The target is the archaeal protein uL23, a component of the large ribosomal subunit, and the binder is a nanobody.

Target sequence: MALIKYPITTEKAIGMIELQNKIVFVVDKSATKPGVKEEVEKTFGVKVAQVNILITPKGQKRAYVKLAKGFSADEVAAKMGVA

Starting nanobody: QVQLQESGGGLVAAGGSLRLSCAASGNTSGIFVMGWYRQAPGKERELVASITLFGKTNYADSVKGRFTISRDNAKNTVYLAMASLKPEDTAVYYCAAGGPNSGTGLFSGASDVDYWGQGTQVTVSS

Predicted complex (target, then binder):
Amino acid sequence: MALIKYPITTEKAIGMIELQNKIVFVVDKSATKPGVKEEVEKTFGVKVAQVNILITPKGQKRAYVKLAKGFSADEVAAKMGVA
Amino acid sequence: QVQLQESGGGLVAAGGSLRLSCAASGNTSGIFVMGWYRQAPGKERELVASITLFGKTNYADSVKGRFTISRDNAKNTVYLAMASLKPEDTAVYYCAAGGPNSGTGLFSGASDVDYWGQGTQVTVSS
């Protein structure tokens, strides 16, 4: 079951890609940290160091995915047409 | 710089099935969403189905339960399995590709599409 809907493309989110090696995704309400990690790793052939999940005031679930050292969030973002 | 090549169209009797394929070639980096639109004679081009890089899908109400979209990311190829075909499904079917949209990440209107295929005719006889 696909957990990830789409990447967030705000200026703040793009800044995290460049400065923190993090990509922010909107995810399904059923998404879990291990599930998102697996889906990102499988889709892009990368390693994920950390996933944090929060729910916005409007009820949107977001996953903050930090890639492991040696893997570039900028390159992953480019593959998705984010940039 | 992206070429989309459809295949699998043709003539089929009502109640029958077809499977459309569309392969993307060229610089395929940046393709987040792929999908299918169709245009019947005298009608505007309409979304049939779309699918993201992660496998999230949407469908037009008229095809839900009969059509299934799938995607092979390694081959940059999208498929449309069409079952229980009706004469009203007759149209030119266009492969579509683009980047992520805000809101859903899926296609919602033709303006969301960055690349179009040439189209393949599907004709369903009664």

The site on the target combines strand residues (Lys5, Tyr6, Pro7, Phe25), helical residues (Glu39, Thr43, Phe44, Ala78, Lys79, Met80) and loop residues (Ala2, Ile4, Asp28, Gly81). All structures and effects on binding are computed, and none has been measured. Each variant is compared with its parent, the best design so far. Numbering is sequential along each chain and follows no antibody scheme.

## Variant 1: K56L + N101L

Lys56 in CDR2 packs against target Ala2 and Lys5, hydrogen-bonds to the Ala2 backbone and forms a salt bridge with target Asp28. Asn101 in CDR3 grazes target Tyr6. With K56L + N101L, predicted affinity rises, and this variant becomes the parent. Leu56 keeps only the packing, and Leu101 remains peripheral. Binder Ser102 now rests against Tyr6, which may help, although neither substitution can be credited alone.

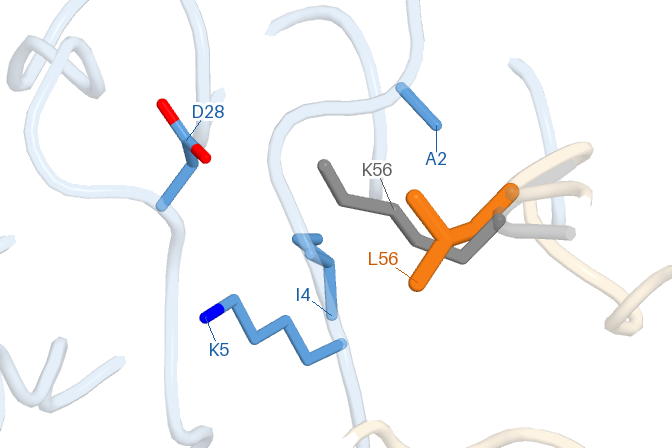
K56L beside target Ala2, Lys5 and Asp28, with the old side chain gray, the new one orange and target residues blue. The close-ups each come from a single predicted structure, whose polar contacts are dashed; the description keeps to bonds found in a majority of the models.

## Variant 2: S102G

Ser102 lies against target Tyr6. In the S102G variant, the binder's predicted hold is weaker. Glycine makes no lasting contact, suggesting that even a small side chain usefully covers the aromatic ring or steadies the loop.

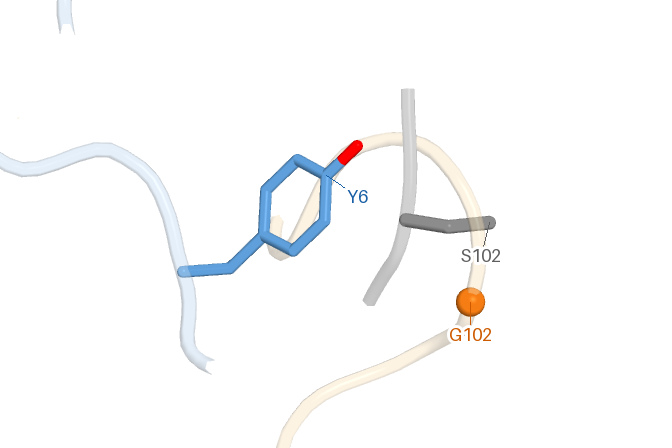
S102G beside target Tyr6.

## Variant 3: G30N + L101F

Gly30 in CDR1 skims target Ala78, Met80 and Gly81, while Leu101 grazes target Tyr6. Carrying G30N + L101F, the binder is greatly impaired in predicted binding. Asn30 remains marginal, Phe101 finds no stable partner, and binder Ser102 leaves Tyr6. The added bulk may displace CDR3.

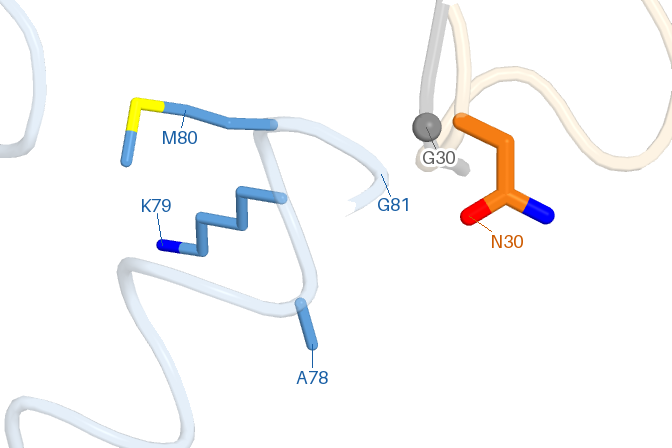
G30N near target Ala78, Lys79, Met80 and Gly81.

## Variant 4: F32L + F54A

Phe32 in CDR1 packs against target Tyr6, Pro7 and Met80. Phe54 in CDR2 sits among target Ile4, Phe25, Glu39, Thr43, Phe44 and Met80. Following F32L + F54A, the target is expected to be bound far worse. No reliable binding arrangement emerges, plausibly because smaller side chains leave these largely nonpolar surfaces unfilled.

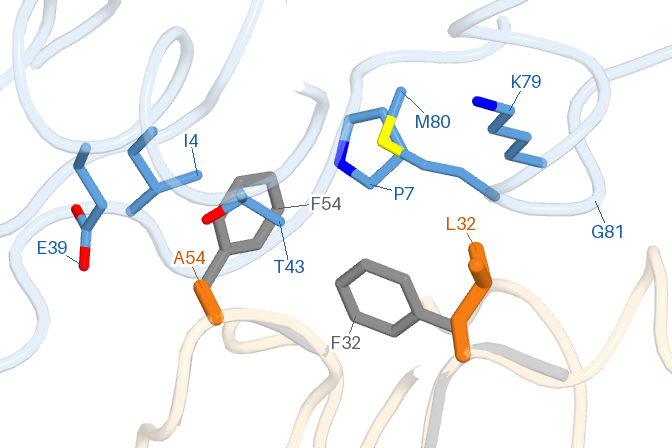
F54A + F32L laid onto the parent's pose, near target Ile4, Pro7, Thr43 and Met80.

## Variant 5: L101Y + T104F

In CDR3, Leu101 brushes target Tyr6, and Thr104 brushes target Lys5 and Tyr6. According to the prediction, L101Y + T104F makes the binder much worse at holding the target. Tyr101 reaches target Thr9, but Phe104 finds no steady partner. Binder Ser102 and Gly103 lose their packing and backbone hydrogen bond, respectively, with Tyr6, and binder Leu56 leaves target Ala2. One new contact apparently cannot repay these losses.

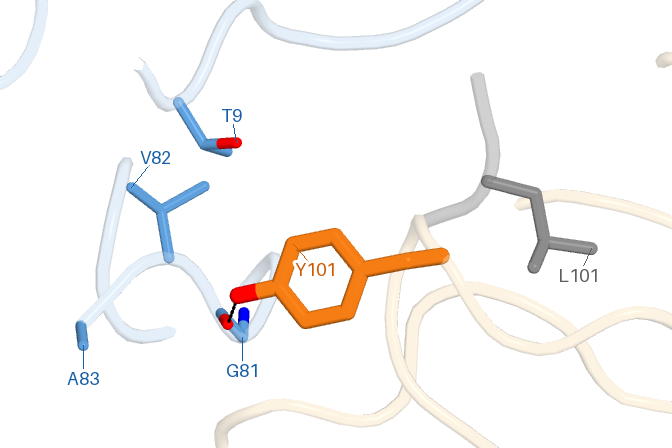
L101Y near target Thr9, Gly81, Val82 and Ala83.

## Variant 6: S102V + G103W + T104D

Ser102 packs against target Tyr6, the Gly103 backbone hydrogen-bonds to it, and Thr104 grazes it and target Lys5. S102V + G103W + T104D likely yields a far looser binder in the model. Val102 and Asp104 make only glancing contact, and Trp103 loses the hydrogen bond. This stretch may need small residues to lie close to the tyrosine.

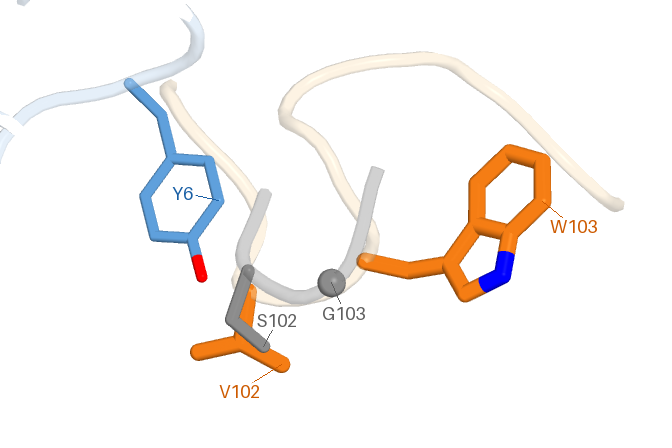
S102V + G103W beside target Tyr6.

## Variant 7: F54L + G55E

Consider F54L + G55E, which alters the Phe54 nestled among target Ile4, Phe25, Phe44 and Met80, and the glycine that skims target Ala2. Predicted affinity falls sharply, and the complex has no dependable geometry. Leucine is hydrophobic but lacks the broad, flat ring, while glutamate may strain the loop.

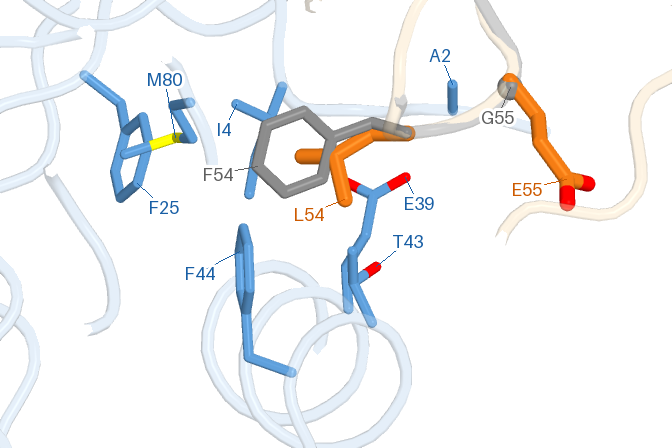
F54L + G55E laid onto the parent's pose, near target Ala2, Ile4, Phe25 and Phe44.

## Variant 8: G30E + P100W + L101I

Pro100 in CDR3 packs against target Pro7, Met80 and Gly81. Gly30 skims the target around Met80, and Leu101 grazes target Tyr6. In the G30E + P100W + L101I variant, the predicted hold is much weaker. The binder cannot be placed with confidence. Exchanging a compact, rigid proline for tryptophan could disrupt the fit, but the substitutions are not separated.

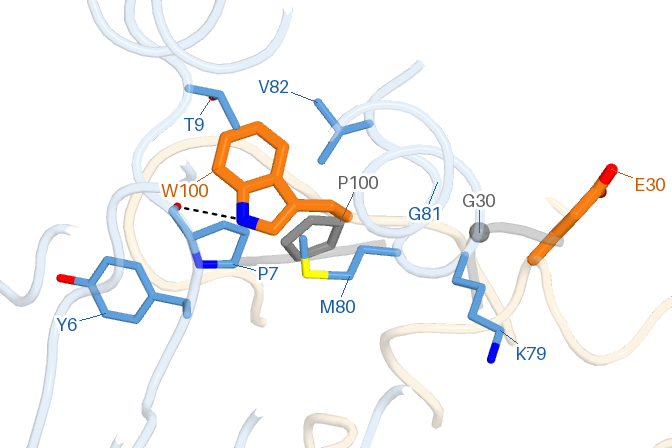
P100W + G30E near target Pro7, Lys79, Met80 and Gly81.

## Variant 9: G30K + F32Y + F54L

Gly30, Phe32 and Phe54 all border target Met80, the glycine only lightly. Carrying G30K + F32Y + F54L, the binder is severely impaired in computed binding. Its placement is uncertain. F54L is shared with variant 7 and may be responsible, so little can be concluded about lysine or tyrosine here.

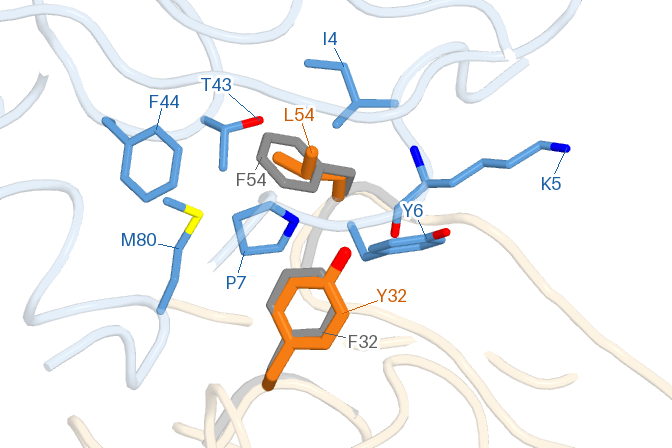
F54L + F32Y laid onto the parent's pose, near target Tyr6, Pro7, Phe44 and Met80.

## Variant 10: F54W + L56Y + S102R

Phe54 occupies the hydrophobic patch around target Phe25, Leu56 meets target Ala2 and Lys5, and Ser102 meets target Tyr6. Following F54W + L56Y + S102R, binding is predicted to be far worse. No credible complex forms in the model. All three side chains grow, so crowding is a reasonable inference.

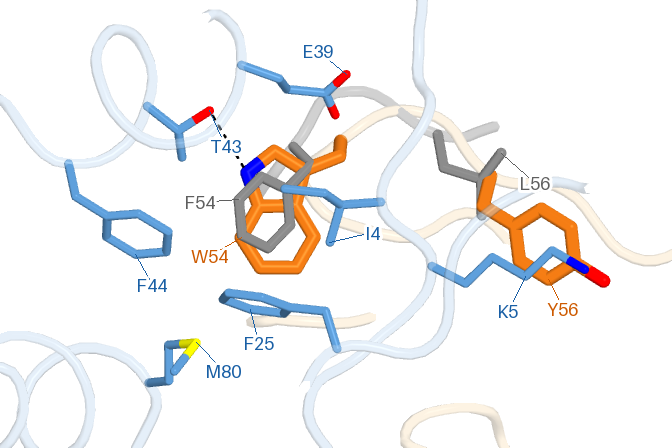
F54W + L56Y near target Ile4, Lys5, Phe25 and Phe44.

## Variant 11: F54M

Here only Phe54 changes, amid target Ile4, Phe25, Phe44 and Met80. According to the prediction, F54M makes the binder far worse at holding the target. This substitution alone leaves the binding arrangement unresolved. Methionine is similarly hydrophobic but flexible, so the patch probably requires the shape of a phenyl ring.

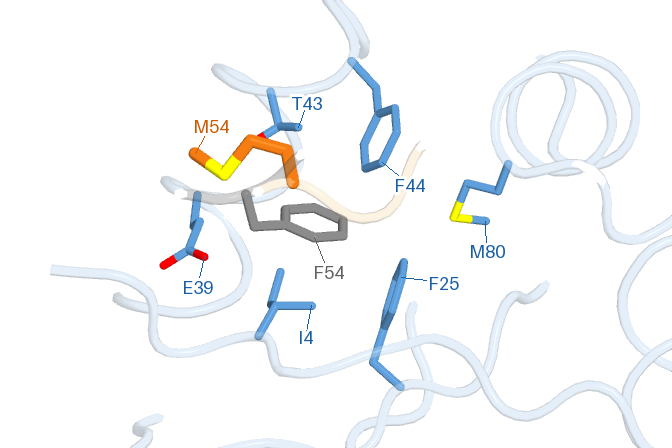
F54M among target Ile4, Phe25, Phe44 and Met80.

## Variant 12: L53V + F54K + L101H

Leu53 in CDR2 packs against target Phe44 and Met80, beside binder Phe54, while Leu101 grazes target Tyr6. L53V + F54K + L101H is predicted to give a much looser binder. No trustworthy placement is found. Lysine would bring charge into a mostly nonpolar patch, and target Glu39 nearby apparently offers no rescue.

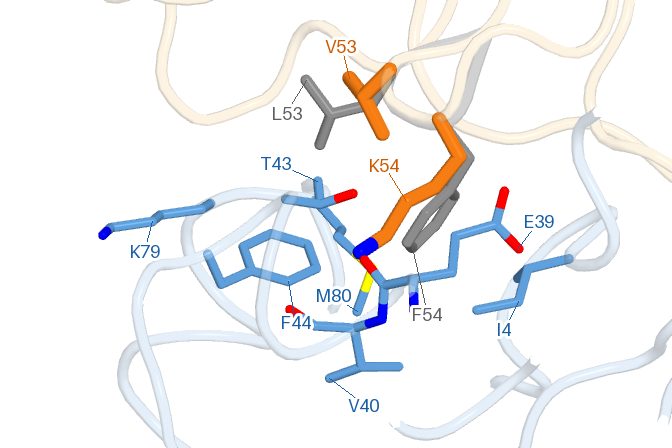
F54K + L53V laid onto the parent's pose, near target Glu39, Phe44 and Met80.

## Variant 13: L56W

Consider L56W, where leucine lies against target Ala2 and Lys5. Predicted affinity drops steeply. Tryptophan keeps both contacts, yet binder Ser102 leaves target Tyr6. The large ring may shift the binder enough to disturb CDR3.

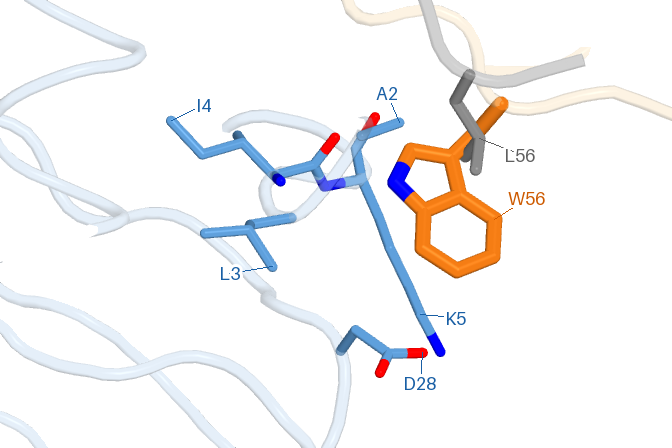
L56W near target Ala2, Lys5 and Asp28.

## Variant 14: L53I

Leu53 rests on target Phe44 and Met80. In the L53I variant, the predicted hold is stronger, and it becomes the parent. Ile53 only brushes target Thr43, Phe44 and Lys79, so the contacts do not explain the gain. Its branching near the backbone might favor a useful CDR2 conformation.

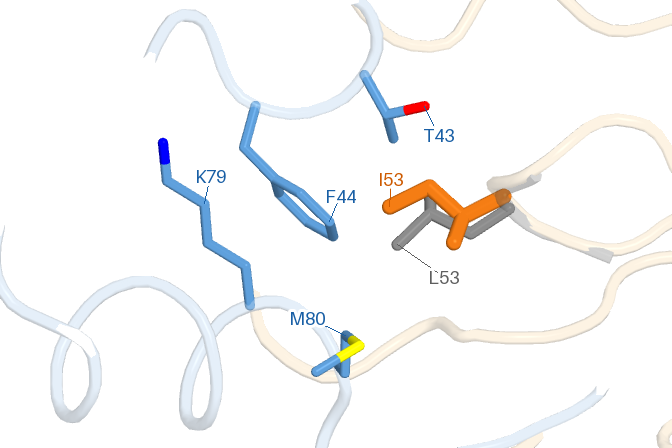
L53I near target Thr43, Phe44, Lys79 and Met80.

## Variant 15: S102G + D114Q

Ser102 packs against target Tyr6, whereas Asp114 in CDR3 has no persistent target contact. Carrying S102G + D114Q, the binder is impaired in predicted binding. Neither new residue engages the target. As in variant 2, removing the serine probably accounts for the loss.

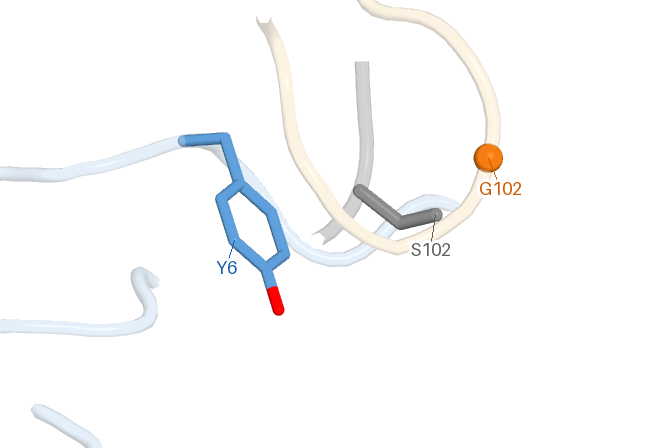
S102G next to target Tyr6.

## Variant 16: T52N + L56K + D114Q

Thr52 in CDR2 and Asp114 make no steady target contact, and Leu56 meets target Ala2 and Lys5. Following T52N + L56K + D114Q, the target is expected to be bound better, and this variant becomes the parent. Asn52 hydrogen-bonds to the backbone of target Ile4 and Lys5, Lys56 keeps the packing and restores the salt bridge to target Asp28, and Gln114 stays clear. These polar contacts plausibly outweigh two losses: binder Phe54 no longer packs against target Glu39, and binder Gly103 loses its hydrogen bond to target Tyr6. The individual contributions remain unknown.

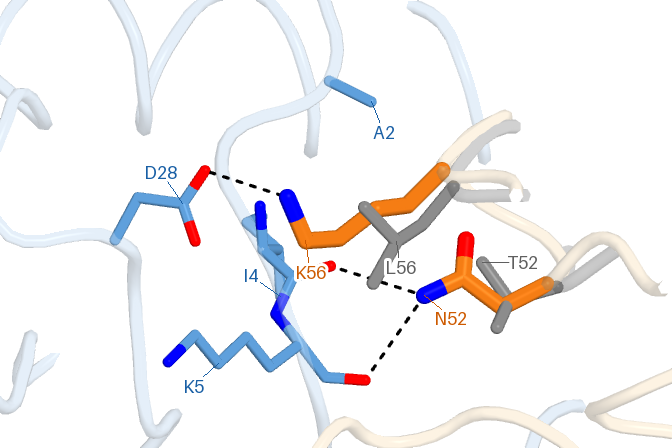
L56K + T52N near target Ala2, Ile4, Lys5 and Asp28.

## Variant 17: F32W + G103R

Phe32 covers target Tyr6, Pro7 and Met80, and Gly103 now only skims target Lys5 and Tyr6. According to the prediction, F32W + G103R makes the binder much worse at holding the target. The model settles on no reliable arrangement. Either enlarged side chain could overcrowd the surroundings of Tyr6.

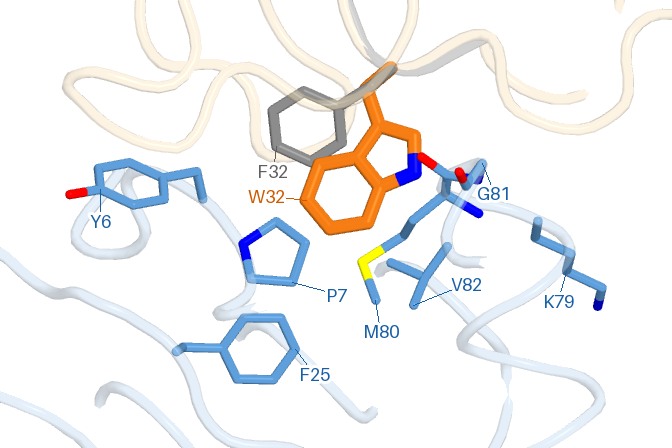
F32W laid onto the parent's pose, near target Tyr6, Pro7 and Met80.

## Variant 18: I31V + G55Q

Ile31 in CDR1 grazes target Lys79, and Gly55 grazes target Ala2. I31V + G55Q likely loosens binding in the model. Val31 remains peripheral and Gln55 has no stable contact. Binder Ile53 and Phe54 gain packing against target Met80 and Glu39, respectively, but binder Asn52 loses both hydrogen bonds and binder Gly30 loses its backbone bond to Lys79. Those bonds appear to be worth more than the added packing.

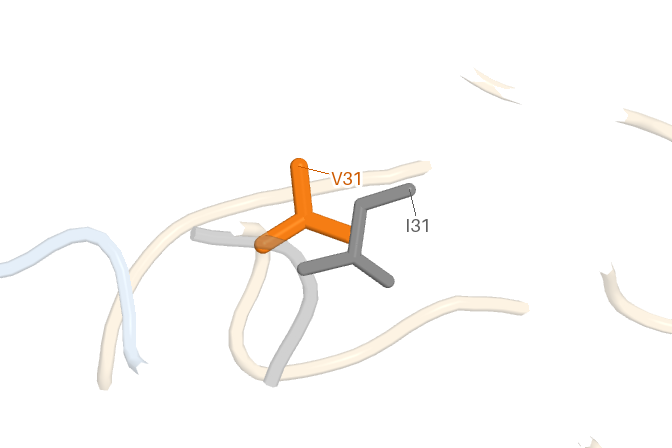
I31V, with no target residue close enough to be drawn.

## The resulting design

Variant 16 is the best design, with a confidently modelled interface and far better predicted binding than the start. It carries T52N + L53I + N101L + D114Q, with position 56 returned to lysine.

Final sequence: QVQLQESGGGLVAAGGSLRLSCAASGNTSGIFVMGWYRQAPGKERELVASINIFGKTNYADSVKGRFTISRDNAKNTVYLAMASLKPEDTAVYYCAAGGPLSGTGLFSGASDVQYWGQGTQVTVSS

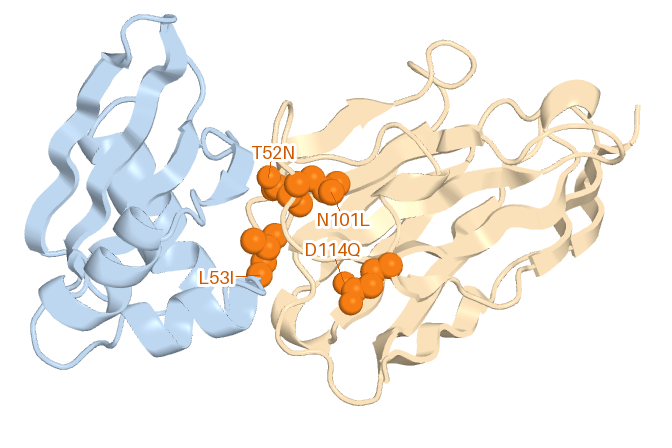
The final complex, with the target pale blue, the binder pale orange and side chains that differ from the start as orange spheres.

The predictions favor a hydrophobic center around target Met80. Binder Phe54 fills the patch it forms with target Ile4, Phe25, Thr43 and Phe44, and Ile53 lies alongside on Phe44. Binder Phe32 and Pro100 cover target Pro7 and Met80, with Phe32 also reaching target Tyr6. The evidence is firmest for Phe54, since positions 32 and 100 change only in combinations.

Around this center, the predictions favor well-placed polar and small residues on the binder: Asn52 bonding to the target backbone at Ile4 and Lys5, Lys56 pairing with target Asp28 (although leucine is tolerated), Ser102 against target Tyr6, and Gly30 bonding to the backbone of target Lys79. They argue against replacing Phe54, removing the Ser102 side chain or placing tryptophan at 56. Less certainly, they also discourage aromatic residues at binder position 101 and added bulk at 30, 55, 103 and 104.